User: The target is a MerR family transcriptional regulator from Actinomycetota, possibly just one domain of it: MSDEASSHDLHQIGAVADRVGLSQRTIRHYDEIHLVTPSGRSPGGFRLYTDRDVERLVHIKAMKPLGFSLEETGALLEIHDRIRADEALDADMLETLRTSVERAQQQCAKLATQLTEARALTKAIERELEIAERASD

The starting minibinder is: SAEEILAEIRRLVEENPDNEEAQEVFEELEELYERGKEGGDPEELIEFLEDYYEYIQEIIEEDEQ

Co-folded model of the target and the binder:
Amino acid sequence: MSDEASSHDLHQIGAVADRVGLSQRTIRHYDEIHLVTPSGRSPGGFRLYTDRDVERLVHIKAMKPLGFSLEETGALLEIHDRIRADEALDADMLETLRTSVERAQQQCAKLATQLTEARALTKAIERELEIAERASD
Amino acid sequence: SAEEILAEIRRLVEENPDNEEAQEVFEELEELYERGKEGGDPEELIEFLEDYYEYIQEIIEEDEQ
């Protein structure tokens, strides 16, 4: 039973940026627009992020390739927060979640097709390189 | 050292005098540096300064694009 994090579970923005693969400017912007607010501050006033805050950033990063705007992302994070707090969703929130799942599934299928095509091209290029190298020798 | 990192950041900002955002962020950095210096953990202060160095570099690079 360990809800109390040690001081090592709080991270400054540079370490968070490296871990998530987002720029510091993006992460600070998300704080400015209240999409992800750092849960803590050091005695000197430095932004400190918990592992939970990092998880929110990871989720937001995944939403852009799925085609969600920042407004849509904020709505989904609110729904996530309600579910995590064991709160009921109203009909509009449930419909938003259903629609978002469908959109995400469609985009995942599109990305998978693109990946298959990219891999096929890569193999074709590799084969052309092998042919060219043999002709040079 | 912390003072050397701060001096490097100041130099970077001075080399980009038309970048108003970098100037504003550096002013914030100086205020936080004075408080963080009194907070006592030198490793945390250095990490904080390195974070700001990277942040200011991002601001300047984005403007150059």

Where is the site?

Expert: It spans the target's helical residues I13, G14, A15, D18, Q24, R25 and R28, loop residues Q12 and S23, and the strands and loop from R41 to R47. Every structure and binding outcome here is computed rather than measured. The starting binder, the current lead for now, cannot be placed reliably on the target.

User: What happens with the binder edits E47Q and Y55Q?

Expert: Both sit in helix 3, with no known contacts. The mutant ranks worse than the start. It also lacks a reliable placement, so contacts cannot explain the result.

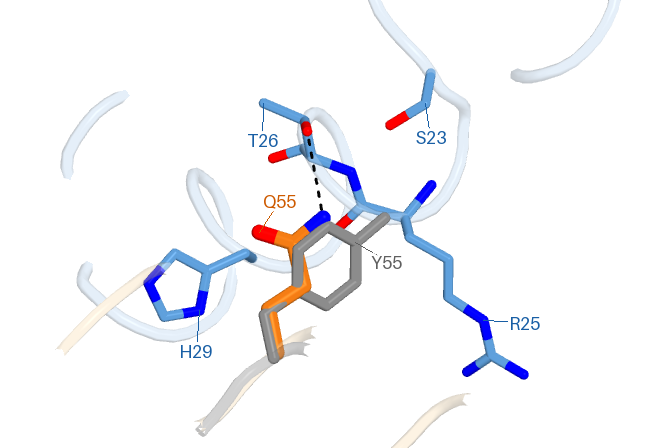
Y55Q near target S23, R25, T26 and H29, with the old binder overlaid on the new pose, the old side chain gray, the new one orange and target residues blue. In every panel, a dashed line is a polar contact in that particular model; a bond that most other predictions lack is treated as absent in the text.

User: And R35S with F48A?

Expert: R35 is in helix 2 and F48 in helix 3, their partners unknown. The pair ranks lower. Placement stays uncertain, and neither smaller side chain can be blamed alone.

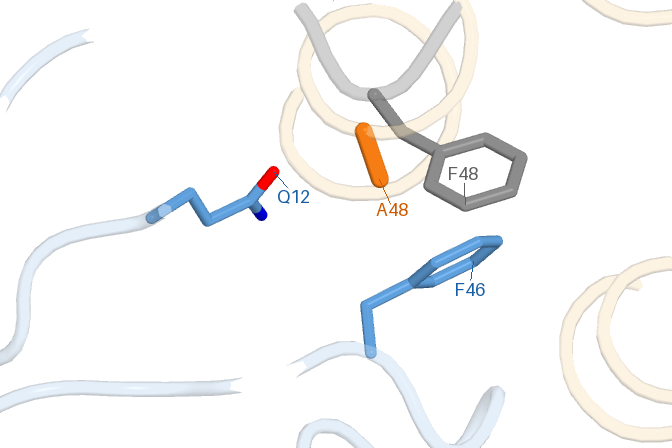
F48A beside target Q12 and F46.

User: What about D51S and Y52D?

Expert: These helix 3 neighbors have no assignable contacts. Editing them is predicted to be harmful. The acid moves along one position and an aromatic ring disappears, but no dependable pose shows which matters.

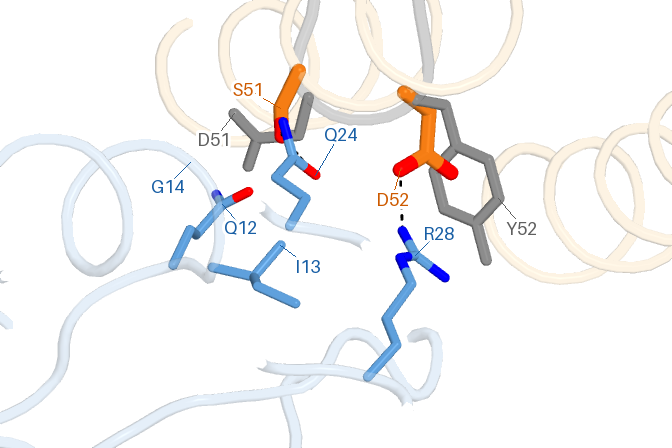
D51S and Y52D with target Q12, I13, G14, Q24 and R28.

User: How does D51H fare with Y55G?

Expert: Again, neither helix 3 residue has a known partner. This mutant ranks worse and has no settled pose. Glycine may loosen the helix, though its effect is not isolated.

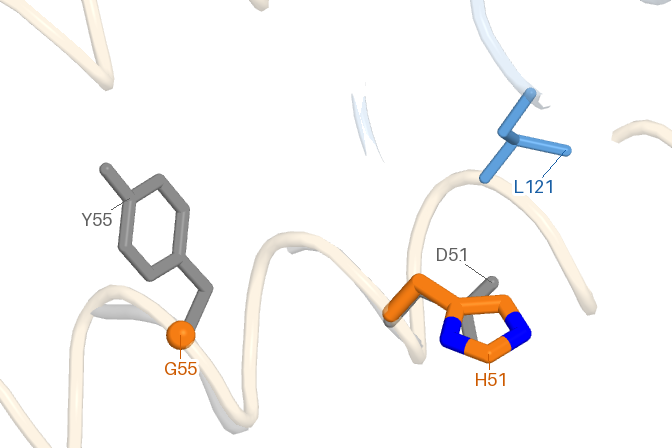
D51H and Y55G with target L121, the old binder overlaid on the new pose.

User: What does E38A do alone?

Expert: It removes a helix 2 acid whose contacts are unknown. The mutant ranks lower, and its uncertain placement offers no explanation.

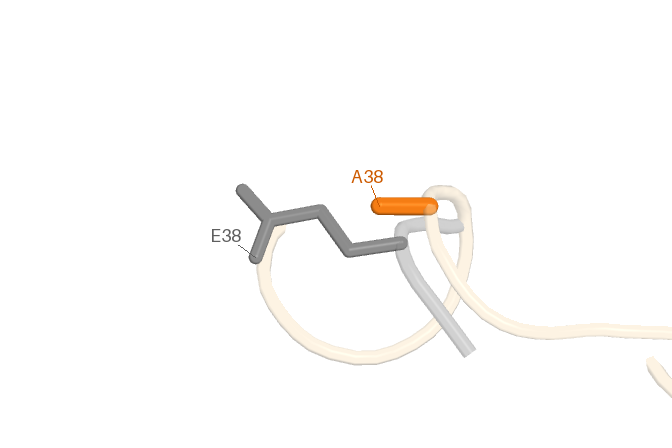
E38A, the old binder overlaid on the new pose, with no target residue near enough to draw.

User: And L32N with D51T?

Expert: Neither L32 in helix 2 nor D51 in helix 3 has established contacts. The pair is predicted to be harmful, so the start remains the current lead. With no trustworthy pose, the cause is unclear.

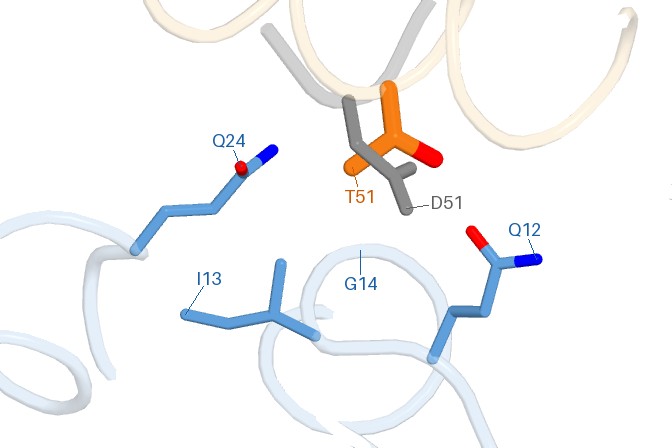
D51T among target Q12, I13, G14 and Q24.

User: What about E44M?

Expert: Binder E44 lies in helix 3, with no known partner. The mutant ranks better and becomes the current lead. It has a defined pose, with M44 resting against target L48. A flexible, nonpolar side chain probably suits that leucine better than an acid does.

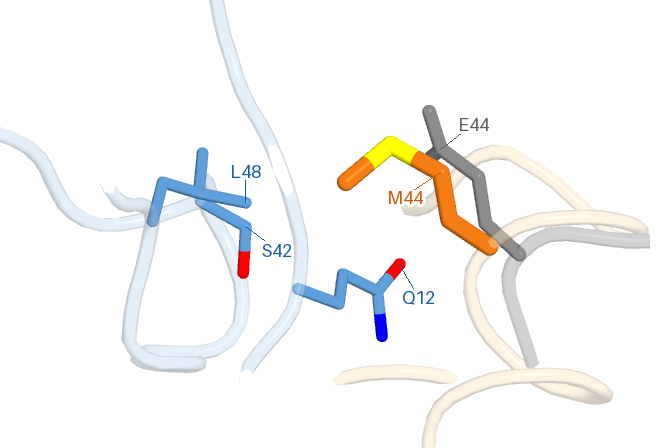
E44M with target Q12, S42 and L48.

User: Suppose R35Y and E58L are added.

Expert: R35 in helix 2 grazes target G44. E58 in helix 3 lies against target S23 and Q24 and hydrogen-bonds to the backbone of Q24 and R25. The mutant ranks far worse, and the defined pose is lost. Leucine cannot make those hydrogen bonds, a plausible cause, although the tyrosine may contribute.

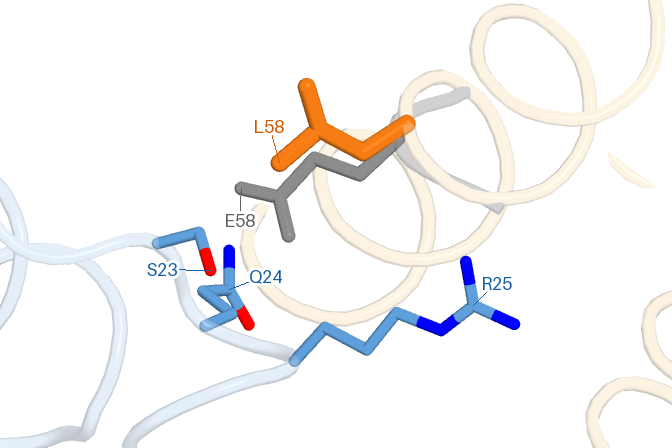
E58L near target S23, Q24 and R25, the mutant overlaid on the earlier pose.

User: How about L32Q and E54R?

Expert: L32 in helix 2 brushes target G44 and F46, while E54 in helix 3 hydrogen-bonds to target Q24. This mutant ranks higher, and both edits join E44M in the current lead. Q32 sits against target F46 and R54 forms a salt bridge with target D18, while binder I59 loses contact with target R25. The charge pairing may explain the gain, but neither edit is tested alone.

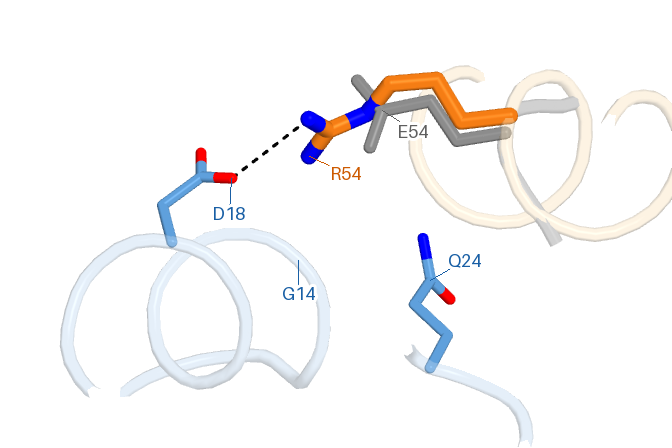
E54R with target G14, D18 and Q24.

User: What follows from Q32T and M44I?

Expert: Binder Q32 and M44 both touch target F46, and the M44 backbone hydrogen-bonds to target Q12. The mutant ranks far lower. The new residues keep those contacts; elsewhere, binder L45 leaves target F46, while I59 and D63 engage target R25. Contacts hardly explain so large a drop. Both replacements branch close to the backbone, which may fit poorly here.

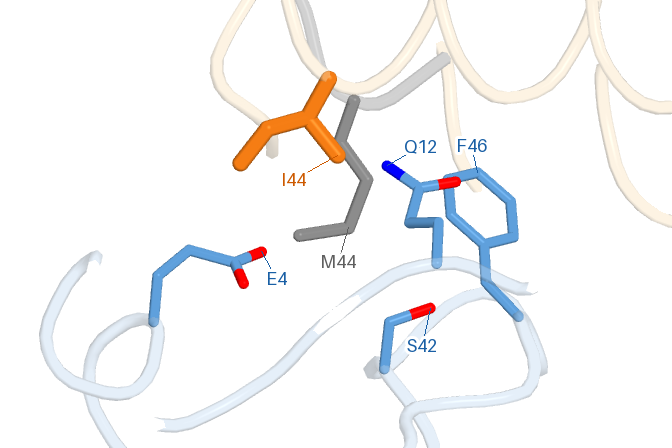
M44I with target E4, Q12, S42 and F46.

User: And F48A with Y55L?

Expert: In helix 3, F48 leans on target F46, and Y55 on target Q24, R25 and R28. The mutant ranks far better, so both edits enter the current lead. A48 and L55 keep the same partners. Binder E28 gains a salt bridge with target R47, and Q32 now meets target G44 and hydrogen-bonds to the G45 backbone. Binder M44 leaves target F46, and Y52 loses a hydrogen bond to target R28.

Smaller nonpolar side chains may let the helices settle closer. Credit cannot be divided, and F48A ranks lower when paired with R35S in the starting binder, so context may matter.

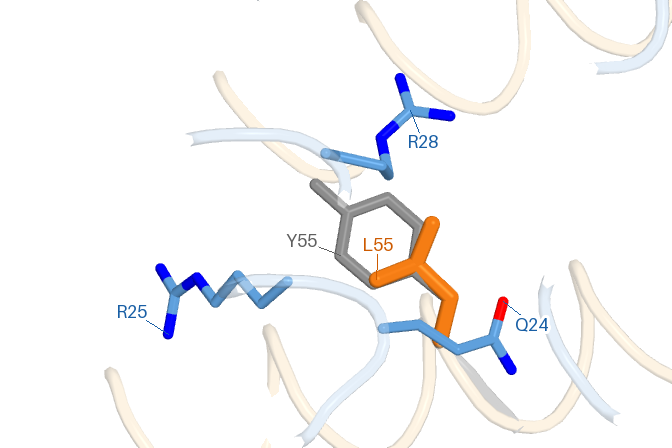
Y55L with target Q24, R25 and R28.

User: What does E58S do?

Expert: In the current lead, E58 only skims target S23, Q24 and R25. The edit is predicted to be very harmful, leaving no reliable pose. Such light contact does not account for that. Glutamate's reach and charge may suit the start of this target helix, where backbone NH groups are typically exposed; neither serine nor leucine offers that combination.

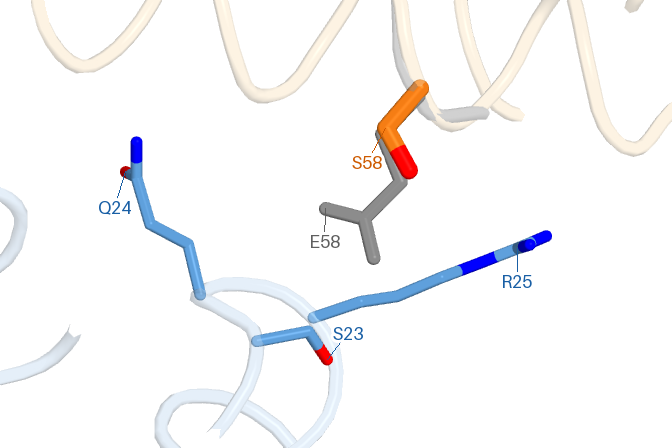
E58S near target S23, Q24 and R25, the mutant overlaid on the earlier pose.

User: What about Y52L and E62G?

Expert: Both are in helix 3, where Y52 contacts target F46 and E62 forms a salt bridge with target R25. The mutant ranks far worse and can no longer be placed with confidence. Losing the ring, losing the charge or putting glycine in a helix could each be responsible.

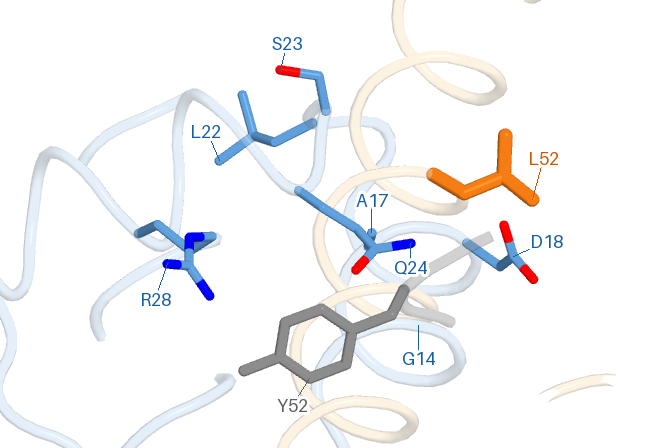
Y52L near target G14, D18, Q24 and R28, the mutant overlaid on the earlier pose.

User: How do Q32G and E38K fare?

Expert: In helix 2, Q32 lies along target G44, G45 and F46 and hydrogen-bonds to the G45 backbone, while E38 has no consistent partner. The mutant ranks about the same, and the current lead stays. G32 just reaches target G44 and F46. Binder L29 takes over from L45 against target F46, and M44 meets target L48, so repacking may offset the missing glutamine.

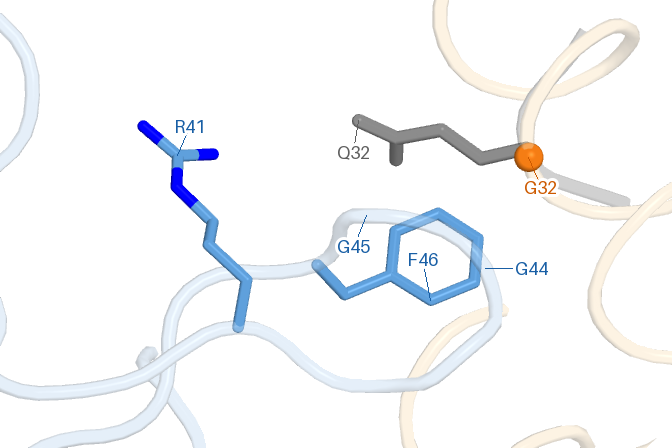
Q32G with target R41, G44, G45 and F46.

User: And D63Q?

Expert: D63, late in helix 3, forms a salt bridge with target R25. The edit is predicted to be harmless, but brings no gain and is not kept. Q63 makes no lasting target contact. The bridge may be dispensable because binder E21 and E62 also pair with that arginine.

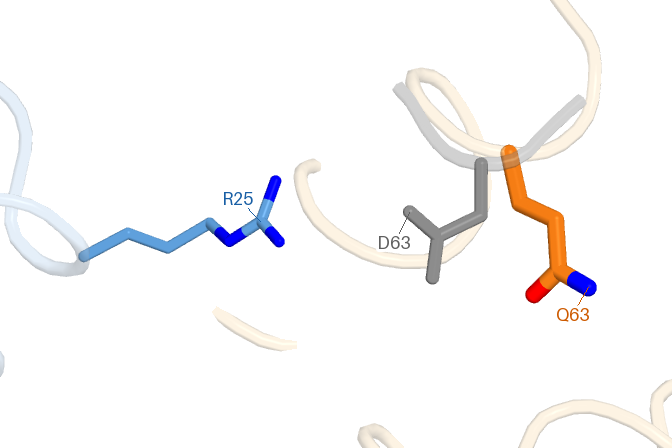
D63Q with target R25.

User: What happens with E31K?

Expert: E31 in helix 2 has no persistent contact with the target. The mutant ranks far lower. K31 finds no steady partner either, but binder R35 loses its hydrogen bond to the target G44 backbone. Reversing the charge may displace R35, one helical turn away, or weaken the predicted attraction to this arginine-rich site.

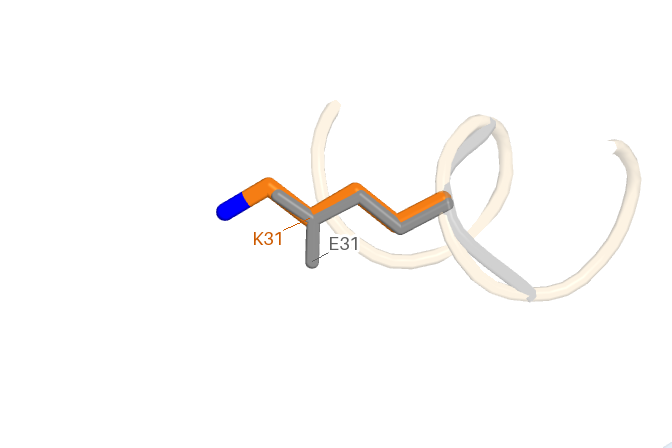
E31K, the old binder overlaid on the new pose, with no target residue near enough to draw.

User: Which design ranks highest overall?

Expert: The one carrying L32Q, E44M, F48A, E54R and Y55L: SAEEILAEIRRLVEENPDNEEAQEVFEELEEQYERGKEGGDPEMLIEALEDYYRLIQEIIEEDEQ

It ranks far better than the start, and its interface is confidently predicted.

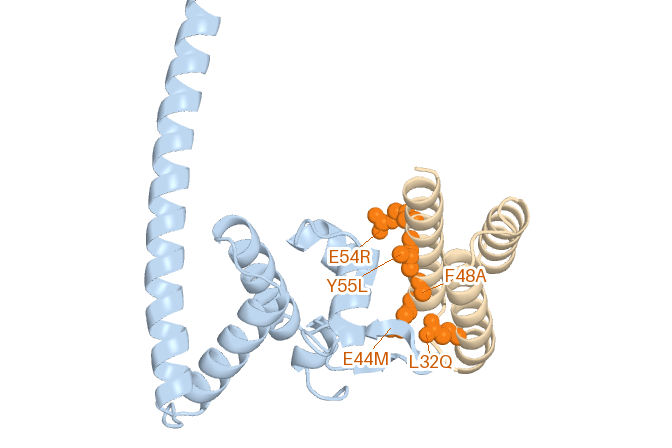
The whole final complex, target pale blue and binder pale orange, with side chains that differ from the start as orange spheres.

User: What does this target want from a binder?

Expert: The predictions favor a nonpolar patch around target F46, made by binder L45, A48 and Y52, with L55 against target Q24, R25 and R28. Alanine at 48 and leucine at 55 are favored together over the original aromatics, and methionine is favored over glutamate at 44. Binder D51 touches target I13 and hydrogen-bonds to the G14 backbone; every mutant replacing it ranks lower, though always with a second edit.

Around that patch, they favor complementary charges: binder E28 facing target R28 and R47, E21 and E62 facing target R25, and R54 facing target D18. Binder R35 and Q32 supply hydrogen bonds to the target backbone at G44 and G45, although Q32, like D63, appears replaceable.

They also favor keeping binder E58 and E31, despite little or no direct contact. They argue against serine at 58, lysine at 31, and the pairs R35Y with E58L, Q32T with M44I, and Y52L with E62G.